Target, an SIS domain-containing protein: MREARHDLDLETLRRVVELLARARRIDVYGYGGSGFLAGETQHRLASLGVASVAYSDPTLQMVSAPRLTAEDVFFVLSFSGRTSYLISNMEIAKKAGARIVSISPGGSVVASLADENINLNAYRASTHPLIVPTGRAPMYVMLDVLFALLARKCEEGA

Starting nanobody, numbered sequentially along its chain: QVQLQESGGGLVAAGGSLRLSCAASGNVSSIISMGWYRQAPGKERELVASIDIFLGNEYADSVKGRFTISRDNAKNTVYLAMASLKPEDTAVYYCAAEFLTFPGFFVFGYEYETYWGQGTQVTVSS

Predicted structure:
Amino acid sequence: MREARHDLDLETLRRVVELLARARRIDVYGYGGSGFLAGETQHRLASLGVASVAYSDPTLQMVSAPRLTAEDVFFVLSFSGRTSYLISNMEIAKKAGARIVSISPGGSVVASLADENINLNAYRASTHPLIVPTGRAPMYVMLDVLFALLARKCEEGA
Amino acid sequence: QVQLQESGGGLVAAGGSLRLSCAASGNVSSIISMGWYRQAPGKERELVASIDIFLGNEYADSVKGRFTISRDNAKNTVYLAMASLKPEDTAVYYCAAEFLTFPGFFVFGYEYETYWGQGTQVTVSS
């Protein structure tokens, strides 16, 4: 095992997988670089048969977030955990009753507003920033882990 | 690395009971499932029961209602309570643990790995 953090929070991942597998729909929210990842995430959800839309445009996020219900998941991707557009739309979705799942730095504003947060800091054990891209690699790794686990859940439950 | 230590096997009369234990030690934080497989002479190894964090408990049809799997998270130990044992249950029982690991510094992603115990013999006499 390389020096990446091995301390996956498996209980949080279990709860997230359960929420995602049971959701009526999962809408994915990101901005800037996270917006591209929201689109990729939506494609992976679609390949598992999960209803989903990706929103990377702040205006469309404002329109979509209040329409979510307690049966839906607001899935937010944030590298910084401080993106004001995402935070505003998280508060709207929370008021609408949606379940909120995030991938963001632990201790961030985004993490504090989520029902469940997958901690980006869990991967940041690399000691050589020139070899591991800073800031972005942890998100890709956490998404890969999440989708491996979600795929198992969806296939076994089919 | 993880080490799996099995115990609790032995000889028992048909209709009797046994309880197998499998204690995991070492780097146990990444274990996503633990369970029991068995292999009778001349047969392939088959799943008996498993506990998976994501999928819950699973049992082979041949043992449903007779065997119960449980886990003590504080001890990282999984148990197989076997009741109403039949001669057909005679086999070597292997503990297995499945891990989710990251392959390395220059590799992004994850791997599934399975570790096996040494096996414990269960013999059910008629």

All structures and effects on binding described here are computed, not measured.

## Mutant 1

The starting nanobody cannot be placed reliably on the target, so its contacts are unknown. What does G104R+F105V do in its CDR3 loop?

Result: Predicted binding is essentially unchanged. The added charge and smaller side chain still give no dependable pose, and the start remains the running best.

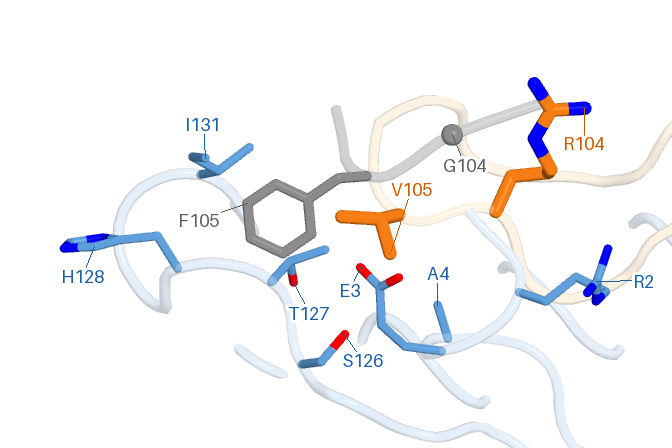
G104R+F105V is shown with target Glu3, Ala4, His128 and Ile131, with old side chains gray, new ones orange and target residues blue. Each close-up shows one of several predicted models, with close polar atoms joined by dashes; the discussion ignores those that don't recur across predictions.

## Mutant 2

T101I+F105V+F106L+Y112V trades a threonine and three aromatic rings in CDR3 for aliphatic side chains. How does the loop respond?

Result: Binding is expected to stay about the same. The placement is still uncertain, and the replacements are dropped.

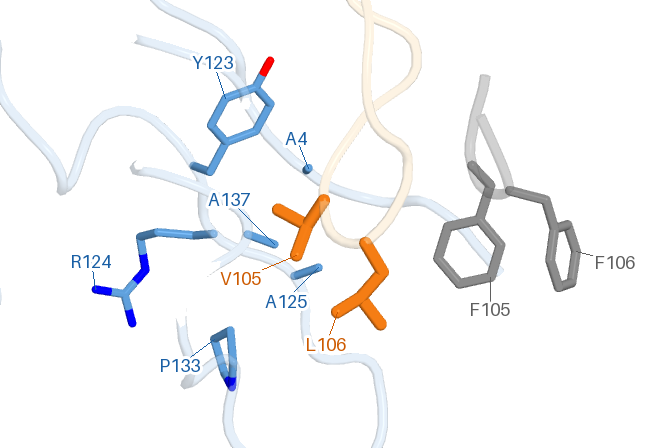
F105V+F106L is shown with target Tyr123, Pro133 and Ala137, the old binder laid onto the new pose.

## Mutant 3

What follows from S29L+F108Y+G109D+Y110H, which makes CDR1 more hydrophobic and CDR3 more polar?

Result: The mutant is predicted to weaken binding and is set aside. Neither design has a reliable pose, so contacts cannot explain why.

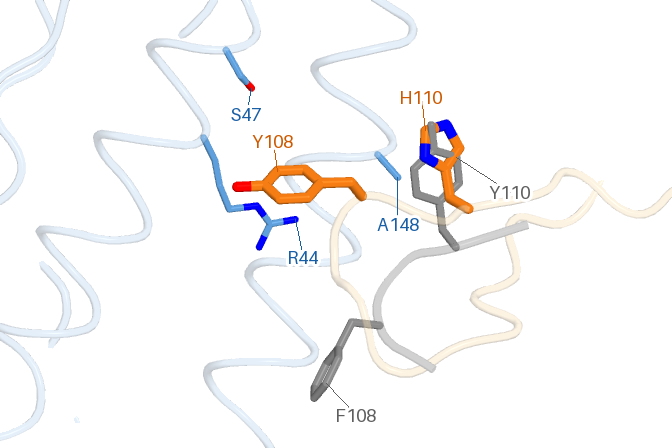
F108Y+Y110H is shown with target Arg44, Ser47 and Ala148, the old binder laid onto the new pose.

## Mutant 4

E58K+Y110F reverses a charge in CDR2 and removes a hydroxyl in CDR3. What happens to the starting design?

Result: The pair is predicted to strengthen binding and becomes the running best, now with a defined pose. Binder Phe110 rests against target Asp144, Val145 and Ala148, while binder Lys58 finds no consistent partner. A ring without a hydroxyl may suit this partly nonpolar helix face, though either replacement could be responsible.

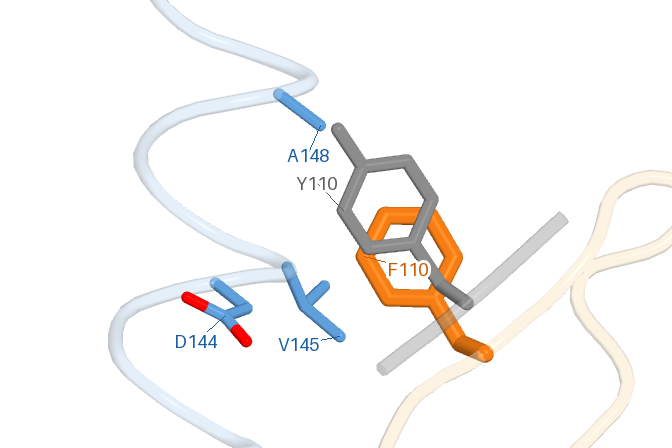
Y110F is shown with target Asp144, Val145 and Ala148.

## Mutant 5

Binder Ser30 in CDR1 grazes target His6 and Leu10, and binder Leu100 in CDR3 grazes target His6, Leu8 and Val145. Binder Phe102 lies against target His6, Leu8, Tyr123, Val141 and Val145 and shares a backbone hydrogen bond with Ala4. What does S30F+L100K+F102N do?

Result: It is predicted to weaken binding sharply, and mutant 4 stays the running best. No reliable pose remains. Lysine and asparagine probably suit this largely hydrophobic patch poorly, although the bulk at position 30 may also matter.

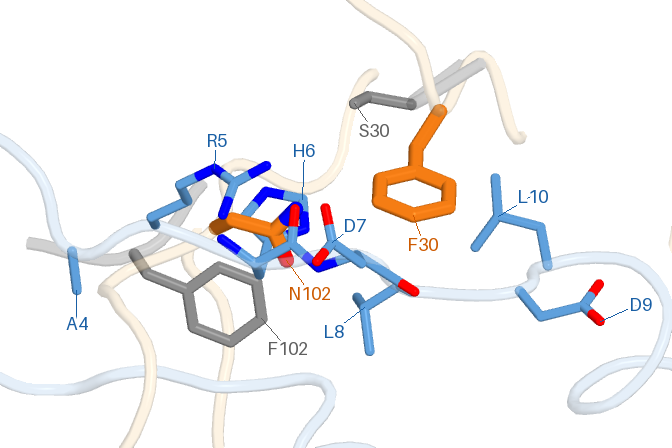
S30F+F102N is shown with target residues Ala4 through Leu10, the mutant laid onto the earlier pose.

## Mutant 6

In CDR2, binder Ile53 meets target Leu10 and Arg14. Binder Phe54 sits among target Leu13, Arg14, Val17 and Leu149, its backbone hydrogen-bonded to Lys153. Binder Phe110 covers target Asp144, Val145 and Ala148. How does I53V+F54W+F110V fare?

Result: Predicted binding weakens greatly, the pose becomes uncertain, and the mutant is discarded. All three side chains remain hydrophobic, which suggests that shape matters: tryptophan may crowd its site while the valines leave gaps.

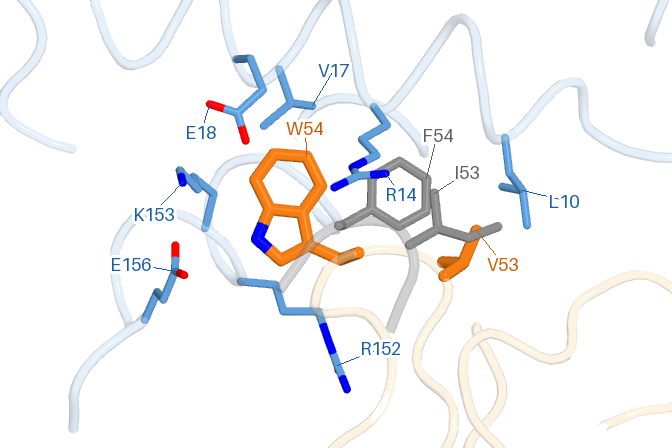
I53V+F54W is shown with target Leu10, Arg14, Val17 and Lys153.

## Mutant 7

Binder Ile32 in CDR1 leans on target Leu10, and binder Phe102 occupies the patch around target Leu8 and Tyr123. What comes of I32Y+F102V?

Result: This pair is predicted to strengthen binding and is carried forward. Binder Val102 keeps target Leu8, Tyr123 and Val141, while binder Tyr32 only brushes target Leu10 and Arg152. Binder Leu100 now settles against target Leu8 and Leu149, and binder Thr101 against target Arg5, though some contacts elsewhere are lost. The smaller valine may let CDR3 seat differently, but its effect is not isolated.

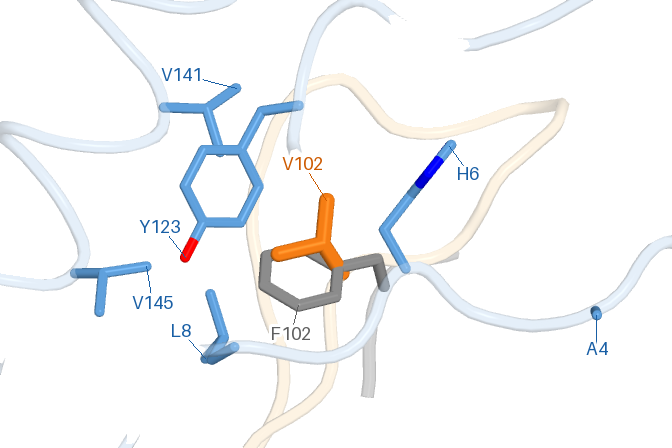
F102V is shown with target His6, Leu8, Tyr123, Val141 and Val145.

## Mutant 8

Binder Ser30 hydrogen-bonds to target Asp7, and binder Thr101 touches target Arg5. The binder's Phe106 and Glu111 have no lasting contacts. What does S30N+T101D+F106L+E111G change?

Result: Binding is predicted to strengthen, making this the running best. Binder Asn30 hydrogen-bonds to the target backbone at His6 and Leu8, and binder Asp101 forms a salt bridge with target Arg5. Binder Leu106 reaches target Glu3 and Ile131, while binder Gly111 has no steady partner. An amide suits exposed backbone and a carboxylate suits arginine, so the gain may be shared.

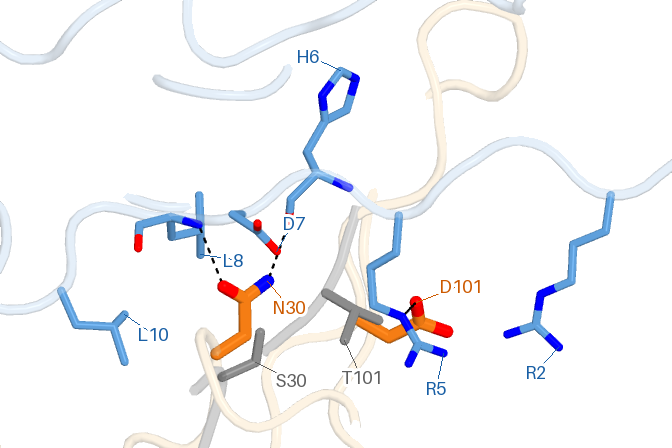
S30N+T101D is shown with target Arg5, His6, Asp7 and Leu8.

## Mutant 9

Binder Tyr32 now rests on target Arg152, and binder Leu55 in CDR2 lies across target Arg152, Lys153 and Glu156. Binder Gly104 shares a backbone hydrogen bond with target Ala4. What is the effect of Y32L+L55D+G104R?

Result: The set is predicted to weaken binding greatly and is not kept. The pose shifts, with binder Leu32 meeting target Leu10 and Leu149, and neither Asp55 nor Arg104 of the binder holding a contact. Binder Asp52 loses its salt bridge with target Arg152 to binder Glu98 and sits near target Glu156. Lost packing and repulsion between acids plausibly contribute.

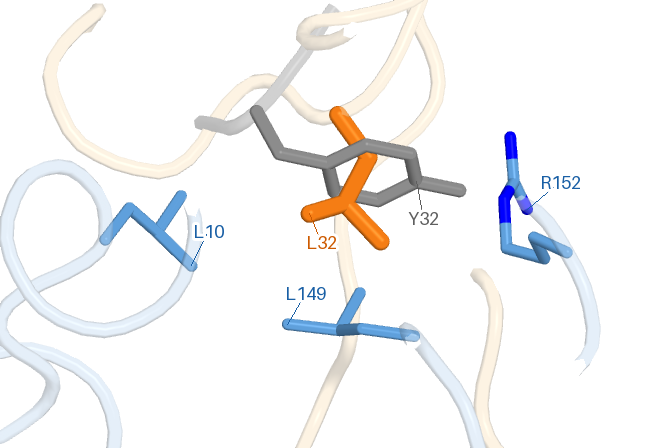
Y32L is shown with target Leu10, Leu149 and Arg152.

## Mutant 10

Binder Leu100 contacts target Leu8 and Leu149, binder Val102 contacts target His6, Leu8 and Tyr123, and binder Leu106 contacts target Glu3 and Ile131. Binder Tyr115 has no regular partner. How does L100M+V102I+L106F+Y115R compare?

Result: Predicted binding holds roughly level, so mutant 8 remains the running best. Binder Met100 keeps the same partners, and binder Ile102 retains target His6 and Leu8. The binder's Phe106 and Arg115 make no steady contact. Positions 100 and 102 seem to tolerate similar hydrophobic side chains.

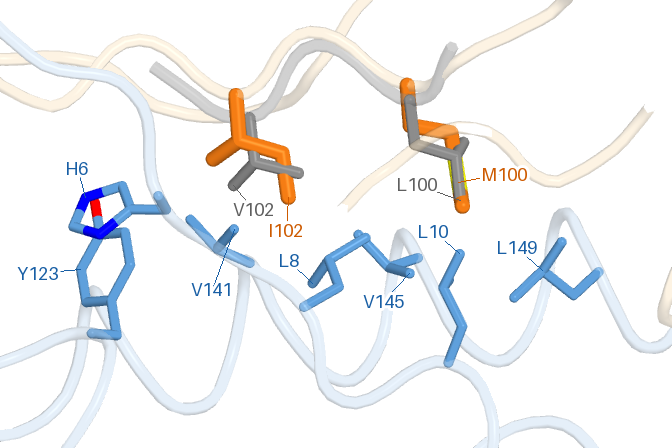
L100M+V102I is shown with target His6, Leu8, Tyr123 and Leu149.

## Mutant 11

Three CDR3 residues make only glancing contacts: Phe99 with target Arg5, Pro103 with target Ala4 and His6, and Tyr112 with target Ala148 and Arg152. What does F99Y+P103A+Y112K do?

Result: It is predicted to strengthen binding and becomes the running best. Binder Tyr99 has no steady partner, binder Ala103 skims target Ile131, and binder Lys112 meets target Ala148 despite the like charge of nearby Arg152. The pose shifts, bringing binder Phe105 onto target Asp144, Val145 and Ala148, while the salt bridge from binder Asp101 and the backbone bond from binder Val102 to target His6 disappear. Removing proline may free the loop to repack, though no replacement is tested alone.

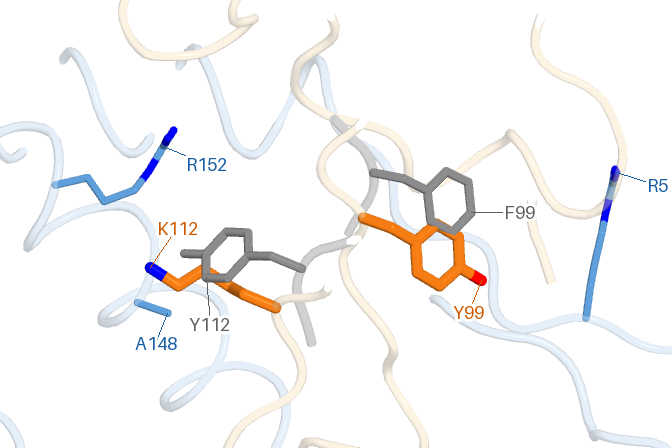
F99Y+Y112K is shown with target Arg5, Ala148 and Arg152.

## Mutant 12

Binder Asn30 bonds to the target backbone at His6 and Leu8, and binder Ile53 sits against target Leu10 and Arg14. The binder's Ile31 and Ala103 lightly touch target Leu10 and Ile131, respectively. What follows from N30E+I31V+I53E+A103Y?

Result: Binding is expected to weaken severely, and the mutant is dropped. Binder Glu30 loses the bond to target His6 and lies near target Asp7, while binder Glu53 gives up its packing and approaches target Glu11. These like-charge pairs probably outweigh the new contacts of binder Tyr103 with target His128 and Leu130. Binder Val31 still grazes target Leu10.

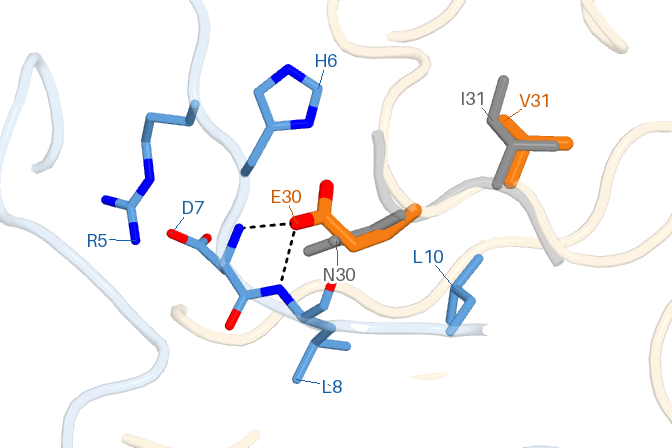
N30E+I31V is shown with target His6, Asp7, Leu8 and Leu10.

## Mutant 13

Binder Asp52 forms a salt bridge with target Arg152, and its neighbor Ile53 covers target Leu10 and Arg14. How does CDR2 take D52E+I53P?

Result: The pair is predicted to weaken binding greatly and is rejected. The nanobody can no longer be placed reliably. Glutamate keeps the charge but may be too long for the bridge, and proline may distort the backbone beside binder Phe54.

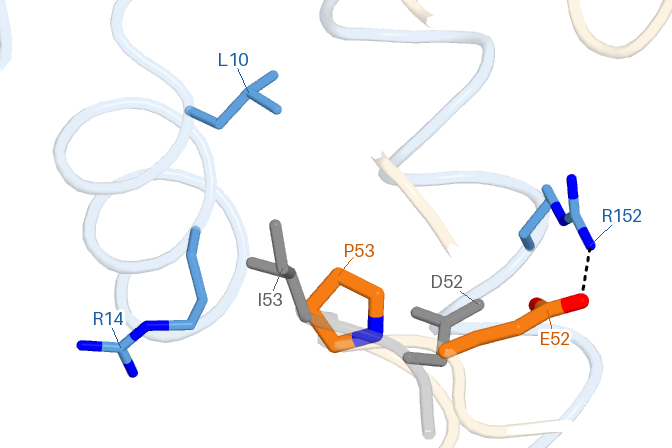
D52E+I53P is shown with target Leu10, Arg14 and Arg152.

## Mutant 14

Binder Leu55 spans target Arg152, Lys153 and Glu156, and binder Phe105 covers target Asp144, Val145 and Ala148. What happens with L55V+F105V?

Result: Predicted binding weakens, so the running best stands. Binder Val55 keeps the same partners, but binder Val105 reaches only target Val145. Binder Phe110 gains contacts on that helix, while binder Asn30 loses its bonds to the target backbone. Losing the ring is a plausible cause. F105V also appears in the neutral mutants 1 and 2, but there the ring has no established contact to lose.

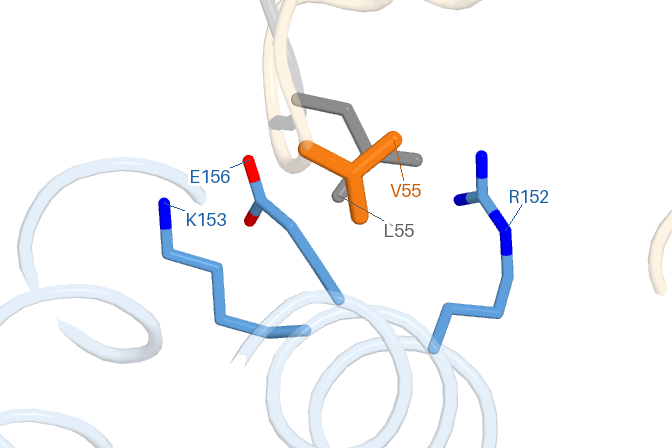
L55V is shown with target Arg152, Lys153 and Glu156.

## Mutant 15

Binder Phe54 nestles among target Leu13, Arg14, Val17 and Leu149. Binder Lys58 just reaches target Glu156, and binder Val102 meets target His6, Leu8 and Tyr123. What does F54D+K58R+V102S do?

Result: It is predicted to weaken binding sharply and is not kept. No dependable pose remains. Burying aspartate among nonpolar residues is probably costly, and serine may add to the loss by offering less hydrophobic surface than valine.

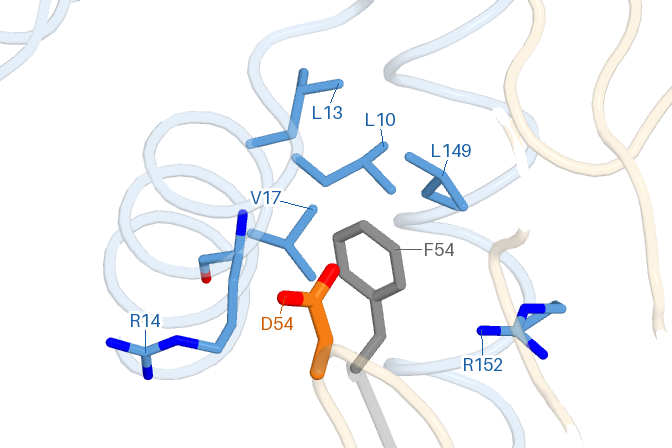
F54D is shown with target Leu13, Arg14, Val17 and Leu149, the mutant laid onto the earlier pose.

## What the predictions favor

Mutant 11 is the best design overall, with a confidently modelled interface and far stronger predicted binding than the start. It carries S30N+I32Y+E58K+F99Y+T101D+F102V+P103A+F106L+Y110F+E111G+Y112K.

Final sequence: QVQLQESGGGLVAAGGSLRLSCAASGNVSNIYSMGWYRQAPGKERELVASIDIFLGNKYADSVKGRFTISRDNAKNTVYLAMASLKPEDTAVYYCAAEYLDVAGFLVFGFGKETYWGQGTQVTVSS

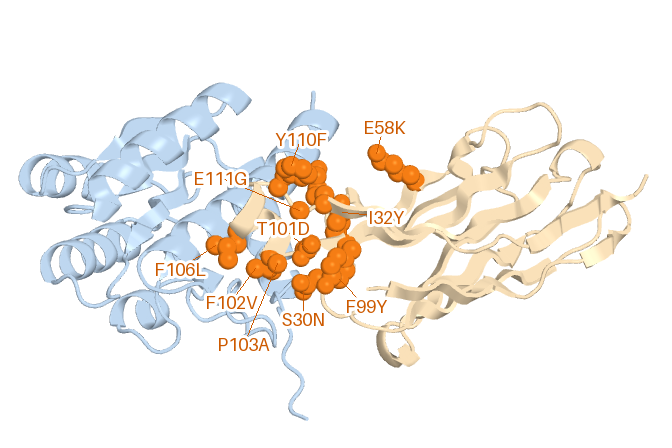
The final complex is shown with the target pale blue, the binder pale orange and side chains that differ from the start as orange spheres.

Because replacements come in groups, the preferences at single positions are inferences. In CDR2, the predictions favor hydrophobic Ile53, Phe54 and Leu55 against the target helices bearing Leu10 to Val17 and Leu149 to Glu156, with the short acid Asp52 of the binder paired to target Arg152. In CDR1, they favor neutral polar Ser29 and Asn30 for hydrogen bonds to the target loop from His6 to Leu8, and the ring of binder Tyr32 against target Arg152.

In CDR3, they favor aliphatic side chains at 100 and 102 around target Leu8, and phenylalanine at 105 over target Asp144, Val145 and Ala148. Binder Leu106 extends the nonpolar contact to target Ile131, Pro133 and Val141, and binder Lys112 touches target Ala148.

The predictions argue against acids at binder positions 30 and 53 to 55, charged or polar side chains at 100 and 102, reshaping residues 52 to 54, and shrinking Phe105 once it lies against the helix.